# A nanobody against a phytase-like domain-containing protein

The target is a phytase-like domain-containing protein from Pseudomonas sp. SDI, and the sequence used here may be a single domain of it. Its binding site combines strands with neighbouring loops and mixes nonpolar and charged side chains. The binder is a nanobody, with three binding loops, CDR1 to CDR3, on a supporting framework.

Target sequence: MGYHEGPALGRGGMSVVSESDSYRYNVFRADDPTQLVGRMEGDGFVRSPENKILYRVNREGFSTKLGKMVGFTRDAGRDGATIVDEHGKALFSVIRV

Starting nanobody: QVQLQESGGGLVQPGGSLRLSCAASGSVSSLFFSGWYRQPPGKQREWVATIWRDGLLSYADSVKGRFAISRDNAKNTVYLQMNDLKPEDTAVYYCNARGRRNLSWGQGTQVTVSS

Co-folded model of the target and the binder:
């Protein structure tokens, strides 16, 4: 069962890579895939290691807190996704923990 | 875990070409990404290129149009085709790969571009 077992108490509550978020993800830079940007813990946000909200997560990808799209999901599945800009340039790699 | 071994480095004149290979001990088709880095003499390691699981390619600005990353899933090998080589491309080249559990690195292969 790949579902998140408890209620999502954060904003949105839906992962870019799954609508039923029982998984956690690391987010890496595309231009340096060894560089951790933050984590997705299933509360609808990408958070820095210091737990600061960096992006909101929705079905289309990542946005600012005000809803302006930053990047869009590509190759999405339970194991992860790539986040690209409107021209298809890779911005982030999302990889399940 | 995936073990990686680079080969194909050597001495080449400016304007020449080399193809580096990164042989993996396991399947490369399921890796989240694999890529190439290089460490020039006296400098820190720098990113060169990445091939993503779905085939998307990313390159550092300094190599765009000259280098091409690719993979051969049947041979479990990732390649870096390097064309129009310049003295500033001189470095030890490393491949890496990210599976679900870890990031693996190769041992490196020397590329020297010298007239």
């Amino acid at each position: 069962m790949g579902y998140h077992e408890g209620p999502a108490l954060g904003r949105g509550g839906m992962s870019v890579v799954s609508e039923s978020d029982s998984y956690r993800y690391n987010v890496f830079r595309a231009d340096d895939p060894t560089q951790l940007v933050g984590r997705m813990e299933g509360d609808g946000f990408v958070r820095s290691p210091e737990n600061k909200i960096l992006y909101r997560v929705n079905r289309e990808g990542f946005s600012t807190k005000l809803g302006k799209m930053v990047g869009f999901t590509r190759d999405a599945g339970r194991d992860g996704a790539t986040i690209v800009d409107e021209h298809g340039k890779a911005l982030f790699s999302v990889i399940r923990v | 875990q995936v073990q990686l071994q680079e080969s194909g480095g050597g001495l080449v004149q400016p304007g020449g070409s080399l193809r580096l290979s990164c042989a993996a001990s396991g399947s490369v088709s399921s890796l989240f990404f694999s890529g190439w880095y290089r460490q020039p003499p006296g400098k820190q390691r720098e990113w060169v290129a990445t091939i993503w699981r779905d085939g998307l390619l990313s390159y550092a600005d300094s190599v765009k149009g000259r280098f091409a990353i690719s993979r051969d899933n049947a041979k479990n090998t990732v390649y870096l085709q390097m064309n129009d080589l310049k003295p500033e491309d001189t470095a030890v080249y490393y491949c890496n790969a990210r599976g679900r559990r870890n990031l693996s690195w190769g041992q490196g292969t020397q590329v020297t571009v010298s007239s």

Residues are numbered sequentially along each chain, not by an antibody scheme. All structures and binding outcomes here are computed, and none has been tested by experiment.

In the starting model, the binder's Phe32, Trp52, Leu56 and Arg98 rest against the target's Asp79, Ala90, Arg74 and Ile95, respectively. Binder Arg53 forms a salt bridge with target Asp75, and binder Asp54 forms one with target Arg74. Binder Arg100 lies near the like-charged Arg96 of the target. Each round edits the best design so far, called the parent.

## CDR2 and the neighbouring loops

Round 1. L56G, compared with the parent, is predicted to reduce affinity. Leu56 in CDR2 lies against the target's Arg74, and with glycine the model finds no reliable pose. Removing the side chain probably costs nonpolar contact with the arginine's stem and may loosen the loop. The parent stays.

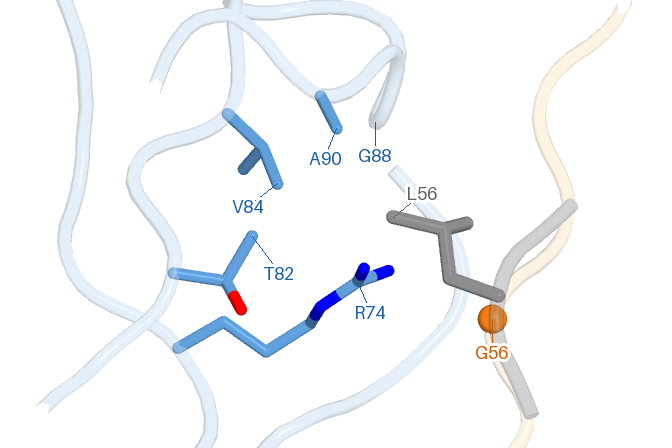
L56G near target Arg74, Val84 and Ala90, with the old side chain gray, the new one orange and target residues blue, as in all the close-ups. Dashes in these pictures mark polar contacts in a single prediction; the discussion ignores those that don't recur across predictions.

Round 2. Introducing S29A/W52F raises the binder's predicted affinity. Position 29 in CDR1 has no lasting target contact as either residue. In CDR2, Trp52 touches the target's Ala90, whereas Phe52 reaches both Ala30 and Ala90, and binder Arg98 gains contact with target Phe28. The smaller ring may settle better between the alanines, though the two edits are not tested separately. Both are carried into the new parent.

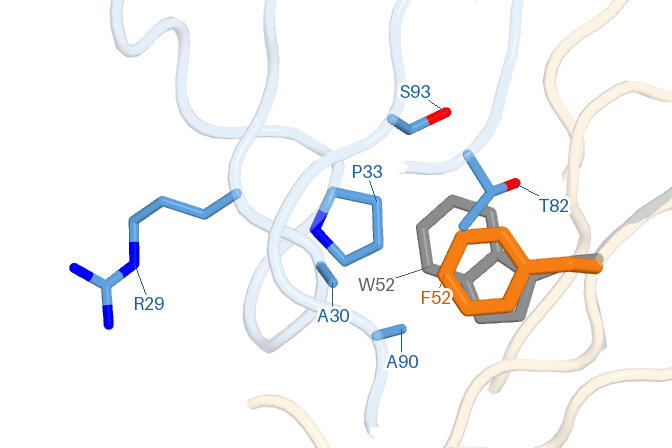
W52F among target Ala30, Pro33, Thr82, Ala90 and Ser93.

Round 3. The complex bearing L103Q is predicted to be about as tight as the parent's. Leucine and glutamine at this CDR3 position both sit against the target's Thr34, which suggests that the contact tolerates a neutral polar group. The parent keeps leucine.

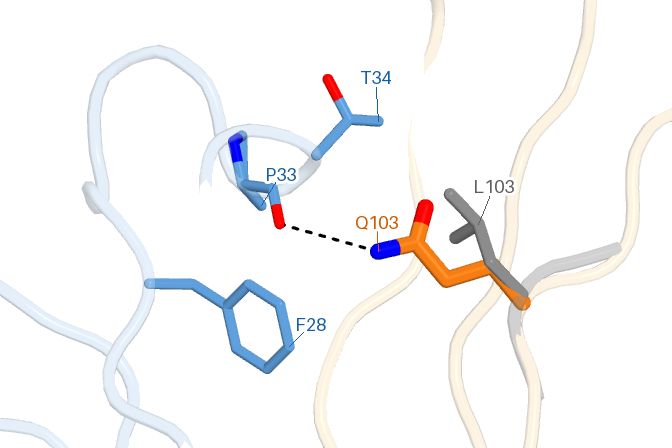
L103Q near target Phe28, Pro33 and Thr34.

Round 4. With R53Y/R100H, predicted affinity goes down. In CDR2, Tyr53 gives up the salt bridge to target Asp75 for packing and a backbone hydrogen bond with the same residue. In CDR3, His100 trades the proximity to target Arg96 for packing and a hydrogen bond with target Asp79. The binder also adopts a different pose, so these new contacts are not simple additions, and they may fail to repay the lost ion pair. Neither edit is kept.

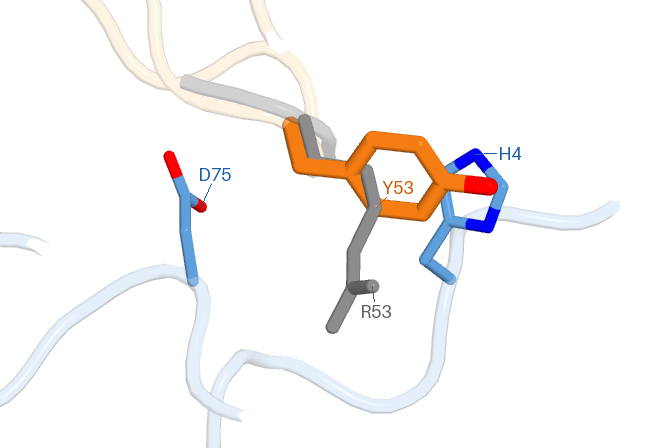
R53Y with target His4 and Asp75, the old binder laid onto the new pose.

## The surface around the target's Ala30, Pro33 and Ile95

Round 5. F52W/R98Q appears strongly detrimental to predicted binding. In the parent, Phe52 covers target Ala30 and Ala90, and Arg98 in CDR3 lies along target Phe28 and Ile95. The variant has no dependable pose. Since the starting design docks with Trp52, suspicion falls on the loss of the long arginine side chain, though that edit is not isolated. The parent stands.

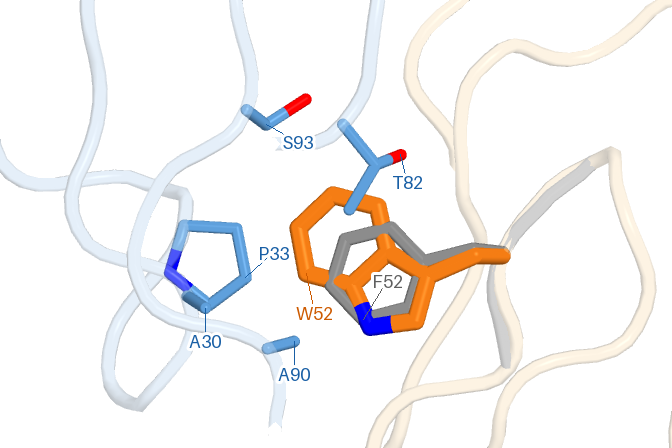
F52W near target Ala30, Ala90 and Ser93, the variant laid onto the parent's pose.

Round 6. F52T is predicted to reduce affinity sharply relative to the parent. No convincing pose remains, and this time a single edit is responsible. Threonine is probably too short and polar to span the target's Ala30 and Ala90 as the phenyl ring does. Phe52 stays.

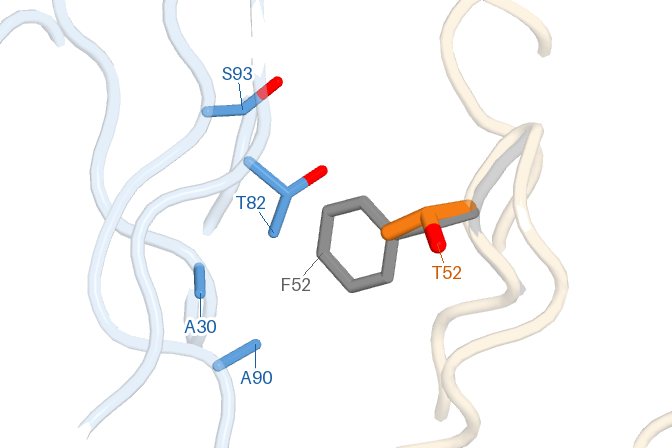
F52T near target Ala30, Thr82 and Ala90, the variant laid onto the parent's pose.

Round 7. Introducing T50F lowers predicted affinity. Both residues at this CDR2 position touch the target's Pro33, but with phenylalanine the binder's Phe33 loses its contact with target Ile95. The added bulk seems to disturb a neighbour without reaching anything new. Thr50 is retained.

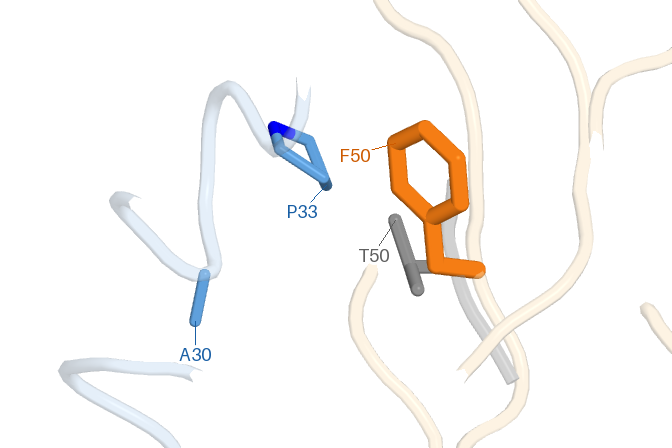
T50F beside target Ala30 and Pro33.

Round 8. The complex bearing F33Y/L103E is predicted to be much looser than the parent's. Phe33 in CDR1 sits against target Pro33, Ser93 and Ile95, and Leu103 against target Thr34. The variant cannot be placed with confidence. A hydroxyl in a largely nonpolar spot could be costly, as could a negative charge where neutral glutamine is tolerated. Both edits are dropped.

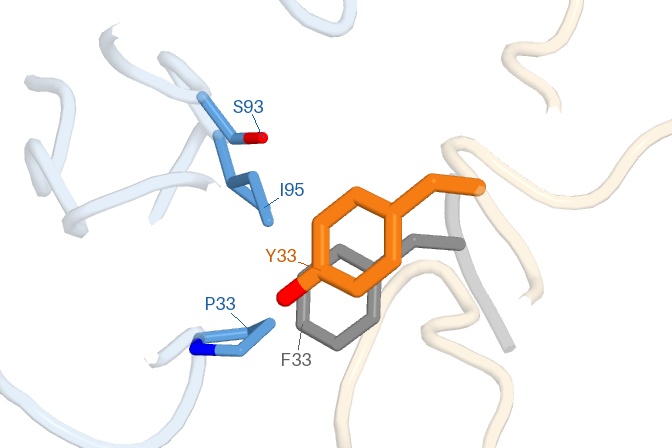
F33Y among target Pro33, Ser93 and Ile95.

Round 9. For F32L/R100D, predicted affinity falls steeply. Phe32 in CDR1 contacts target Asp79 and Ile95, and Arg100 is close to target Arg96. Reversing that charge looks attractive on paper, yet the model gives no reliable pose. Aspartate might be repelled by the nearby target Asp79, or leucine might fail to replace the ring's flat surface. The parent is unchanged.

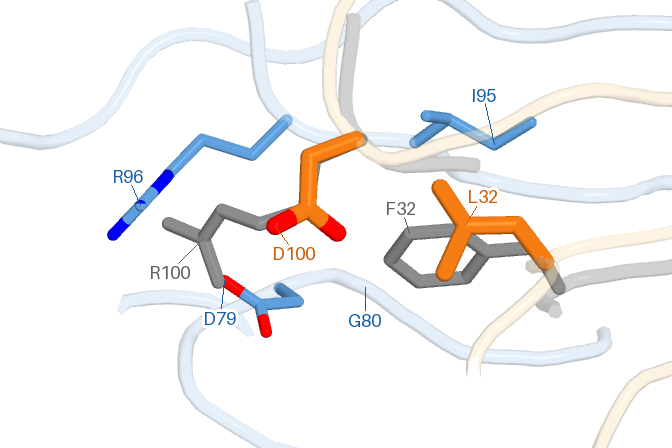
F32L/R100D near target Asp79, Gly80, Ile95 and Arg96.

Round 10. F33V/F52H appears detrimental to binding in the model. Val33 keeps the contact with target Pro33 but loses Ser93 and Ile95. His52 stays on target Ala30 and hydrogen-bonds to Ser93, but leaves Ala90. The new bond plausibly does not make up for the nonpolar contact lost at the two positions, and neither edit is adopted.

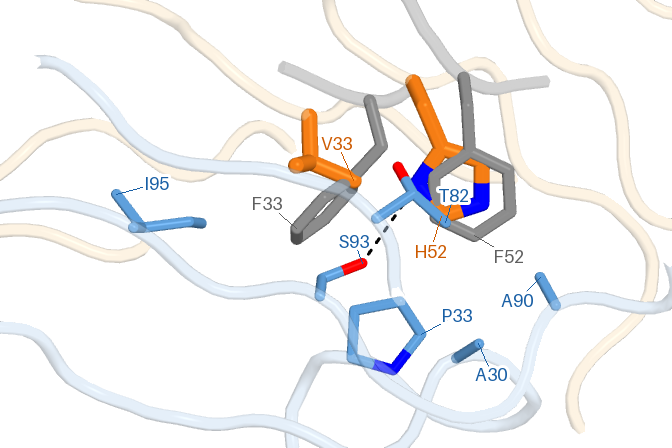
F33V/F52H among target Ala30, Pro33, Ala90, Ser93 and Ile95.

## CDR2 and the residues around it

Round 11. S58A, compared with the parent, is predicted to enhance affinity. Serine and alanine at this CDR2 position both only graze the target's Ala30, so the local contact does not explain the gain. Elsewhere, the binder's framework Tyr37 now meets target Asp32, which may reflect a subtle reseating. This design becomes the parent.

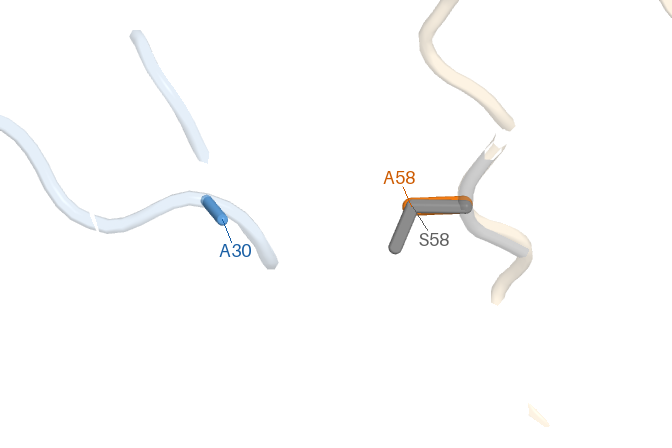
S58A beside target Ala30.

Round 12. Introducing F33I/L56F greatly lowers predicted affinity. The parent's Phe33 spans target Pro33, Ser93 and Ile95, and its Leu56 fits against target Arg74 and Ala90. Although both replacements are hydrophobic, no trustworthy pose emerges. Shape may be the issue, with a ring lost at one position and a ring crowded into the other. The parent stays.

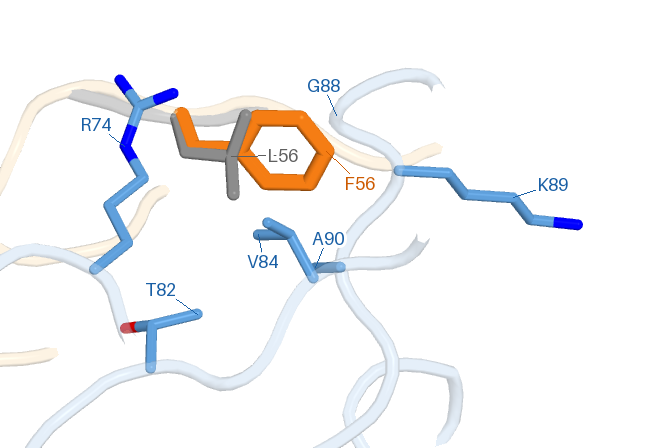
L56F near target Arg74, Val84 and Ala90, the variant laid onto the parent's pose.

Round 13. The complex bearing T50Y/R53W is expected to be far looser than the parent's. Thr50 touches target Pro33, and Arg53 in this parent forms salt bridges with target Asp75 and Asp79. The variant has no settled pose. It repeats two features of earlier setbacks, a ring at position 50 and no positive charge at 53, and either could contribute. Both edits are discarded.

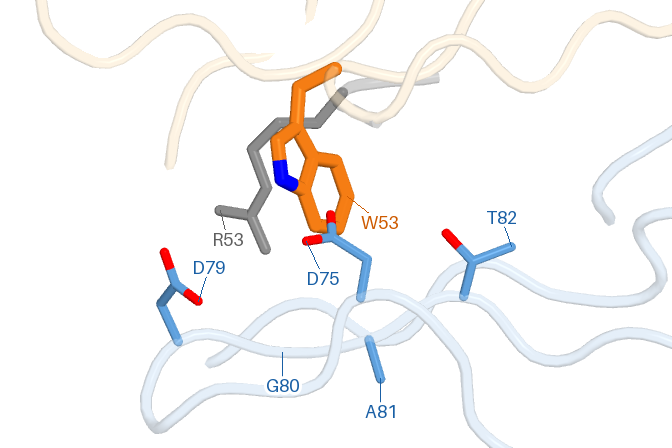
R53W near target Asp75, Asp79 and Thr82, the variant laid onto the parent's pose.

Round 14. With F52T/R98I, predicted affinity drops sharply. The binder takes another pose, in which Thr52 leaves target Ala30 and Ala90 and only brushes Arg74 and Asp75. Ile98 meets target Ser93 in place of Phe28 and Ile95. F52T is already very damaging alone in round 6, so this says little about isoleucine except that it brings no rescue. The parent stands.

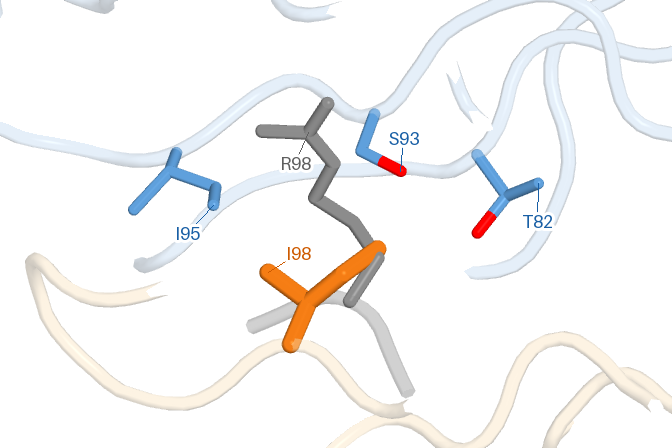
R98I near target Thr82, Ser93 and Ile95, the old binder laid onto the new pose.

## CDR1 and CDR3

Round 15. F32K/A58Y appears very harmful to predicted binding. Phe32 lies on target Asp79 and Ile95, while Ala58 just reaches target Ala30. Lysine could in principle pair with the aspartate, but the model finds no credible pose. Losing the ring at 32 or overfilling position 58 may be the cause. Neither edit is kept.

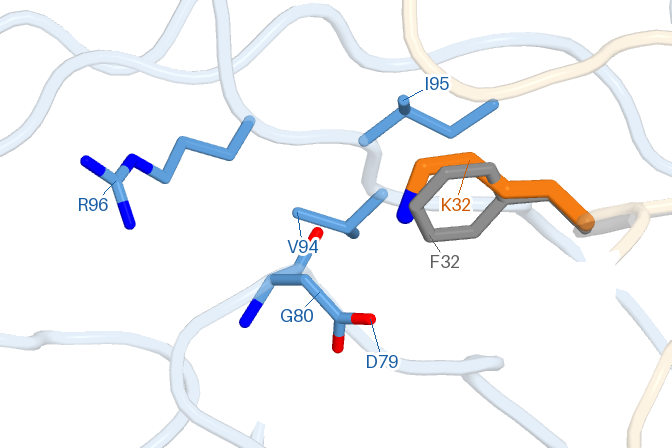
F32K near target Asp79, Ile95 and Arg96, the variant laid onto the parent's pose.

Round 16. F32Y/R98S is predicted to weaken affinity greatly relative to the parent. Phe32 and Arg98 both contact the target's Ile95, with the former also on Asp79 and the latter on Phe28. The variant does not dock reliably. Serine lacks arginine's reach and tyrosine adds a hydroxyl, so the packing around Ile95 may suffer from either side. The parent is retained.

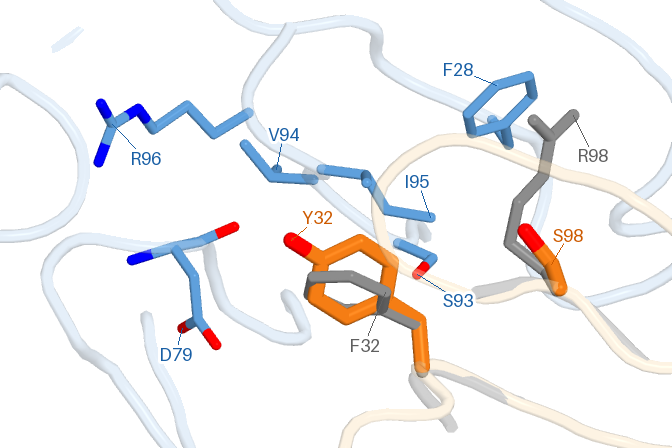
F32Y/R98S around target Phe28, Asp79 and Ile95, the variant laid onto the parent's pose.

Round 17. Introducing R100K leaves predicted affinity about the same. Arg100 sits close to the target's Arg96, whereas Lys100 makes only glancing contact with Ile95 and Arg96. Either long, positive side chain seems acceptable here, and the parent keeps arginine.

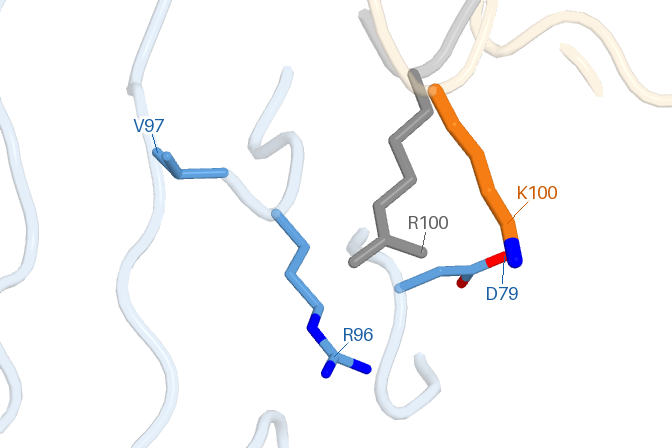
R100K near target Asp79, Arg96 and Val97.

Round 18. The complex bearing D54E/R100Y is predicted to be much looser than the parent's. Asp54 in CDR2 nestles against target Arg74 and Asp75, forming a salt bridge with the first despite sharing the charge of the second. The variant yields no reliable pose. The longer glutamate may upset that balance, or tyrosine may suit the surroundings of target Arg96 less well than the flexible Arg100. Both edits are dropped.

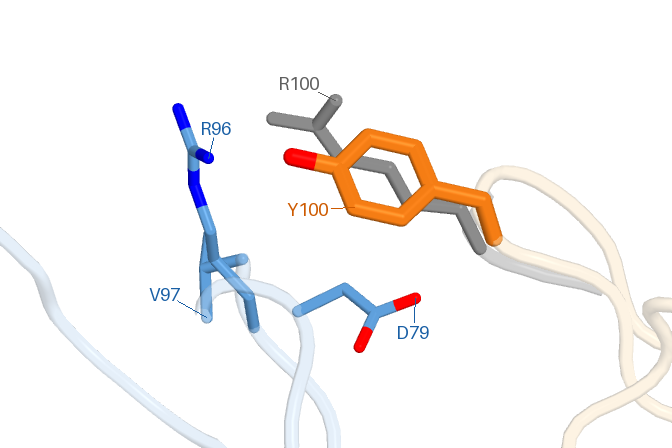
R100Y near target Asp79, Arg96 and Val97, the variant laid onto the parent's pose.

Round 19. With F33W/G99Q, predicted affinity rises greatly. Where Phe33 contacts target Pro33, Ser93 and Ile95, Trp33 lies on Pro33 and Thr34. Position 99 in CDR3 has no lasting target contact before or after. The binder's framework Trp47 also gains contact with target Pro33, and its Arg100 now packs against target Arg96. The larger ring may seat the proline's loop better, and replacing glycine may stiffen CDR3, but the credit cannot be divided. Both edits are carried forward.

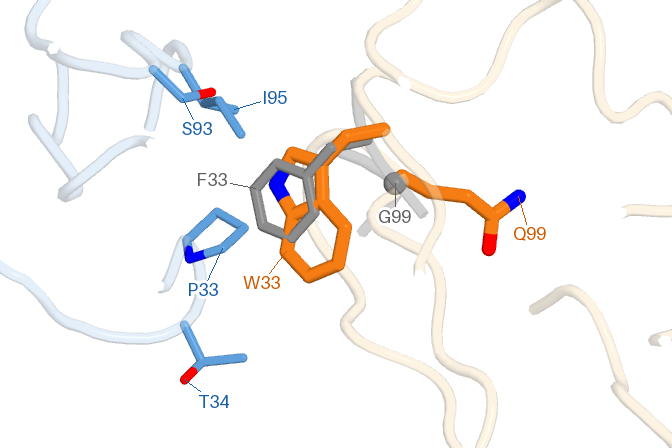
F33W/G99Q with target Pro33, Thr34, Ser93 and Ile95.

## What this target wants from a binder

The best design overall comes from round 19 and carries S29A/F33W/W52F/S58A/G99Q. It has a confidently modelled interface and is predicted to bind far better than the starting nanobody.

Final nanobody: QVQLQESGGGLVQPGGSLRLSCAASGSVASLFWSGWYRQPPGKQREWVATIFRDGLLAYADSVKGRFAISRDNAKNTVYLQMNDLKPEDTAVYYCNARQRRNLSWGQGTQVTVSS

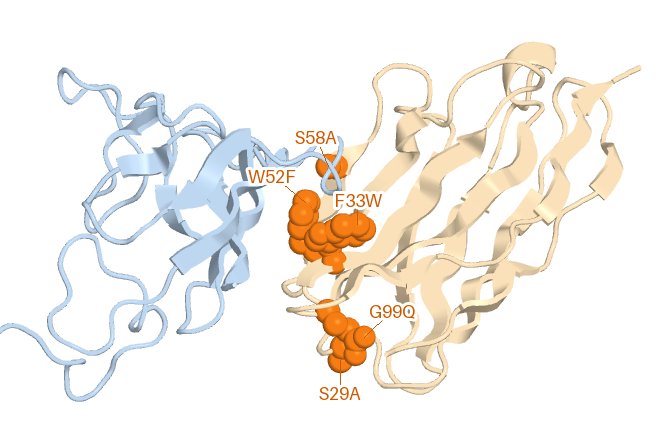
The whole final complex, with the target pale blue, the binder pale orange and the side chains that differ from the start as orange spheres.

The predictions favor enclosing the target's loop from Asp31 to Thr34, largely with aromatic side chains. The binder's Trp33, Trp47 and small Thr50 meet Pro33. Its Tyr37 hydrogen-bonds to Asp32 and joins Leu103 and Trp105 against Thr34.

In CDR2, they favor phenylalanine at 52 across the target's Ala30 and Ala90, leucine at 56 against Arg74 and Ala90, and a small alanine at 58. Binder Arg53 and Asp54 complement the charges of target Asp75 and Arg74.

Around the target's Ile95, the favored design keeps the binder's Phe32 and the long Arg98, although these are only ever edited alongside other positions. A long, positive residue also suits position 100 despite the nearby target Arg96. In the final model, binder Arg100 rests on target Asp79, Ile95 and Arg96 and hydrogen-bonds to the backbone of Val97.

The clearest things to avoid, each shown by a single edit, are glycine at 56, threonine at 52 and phenylalanine at 50. Paired edits also caution against aliphatic residues at 33, shorter side chains at 98 and loss of the charge at 53. Overall, the predictions favor well-fitted packing with the existing salt bridges left in place.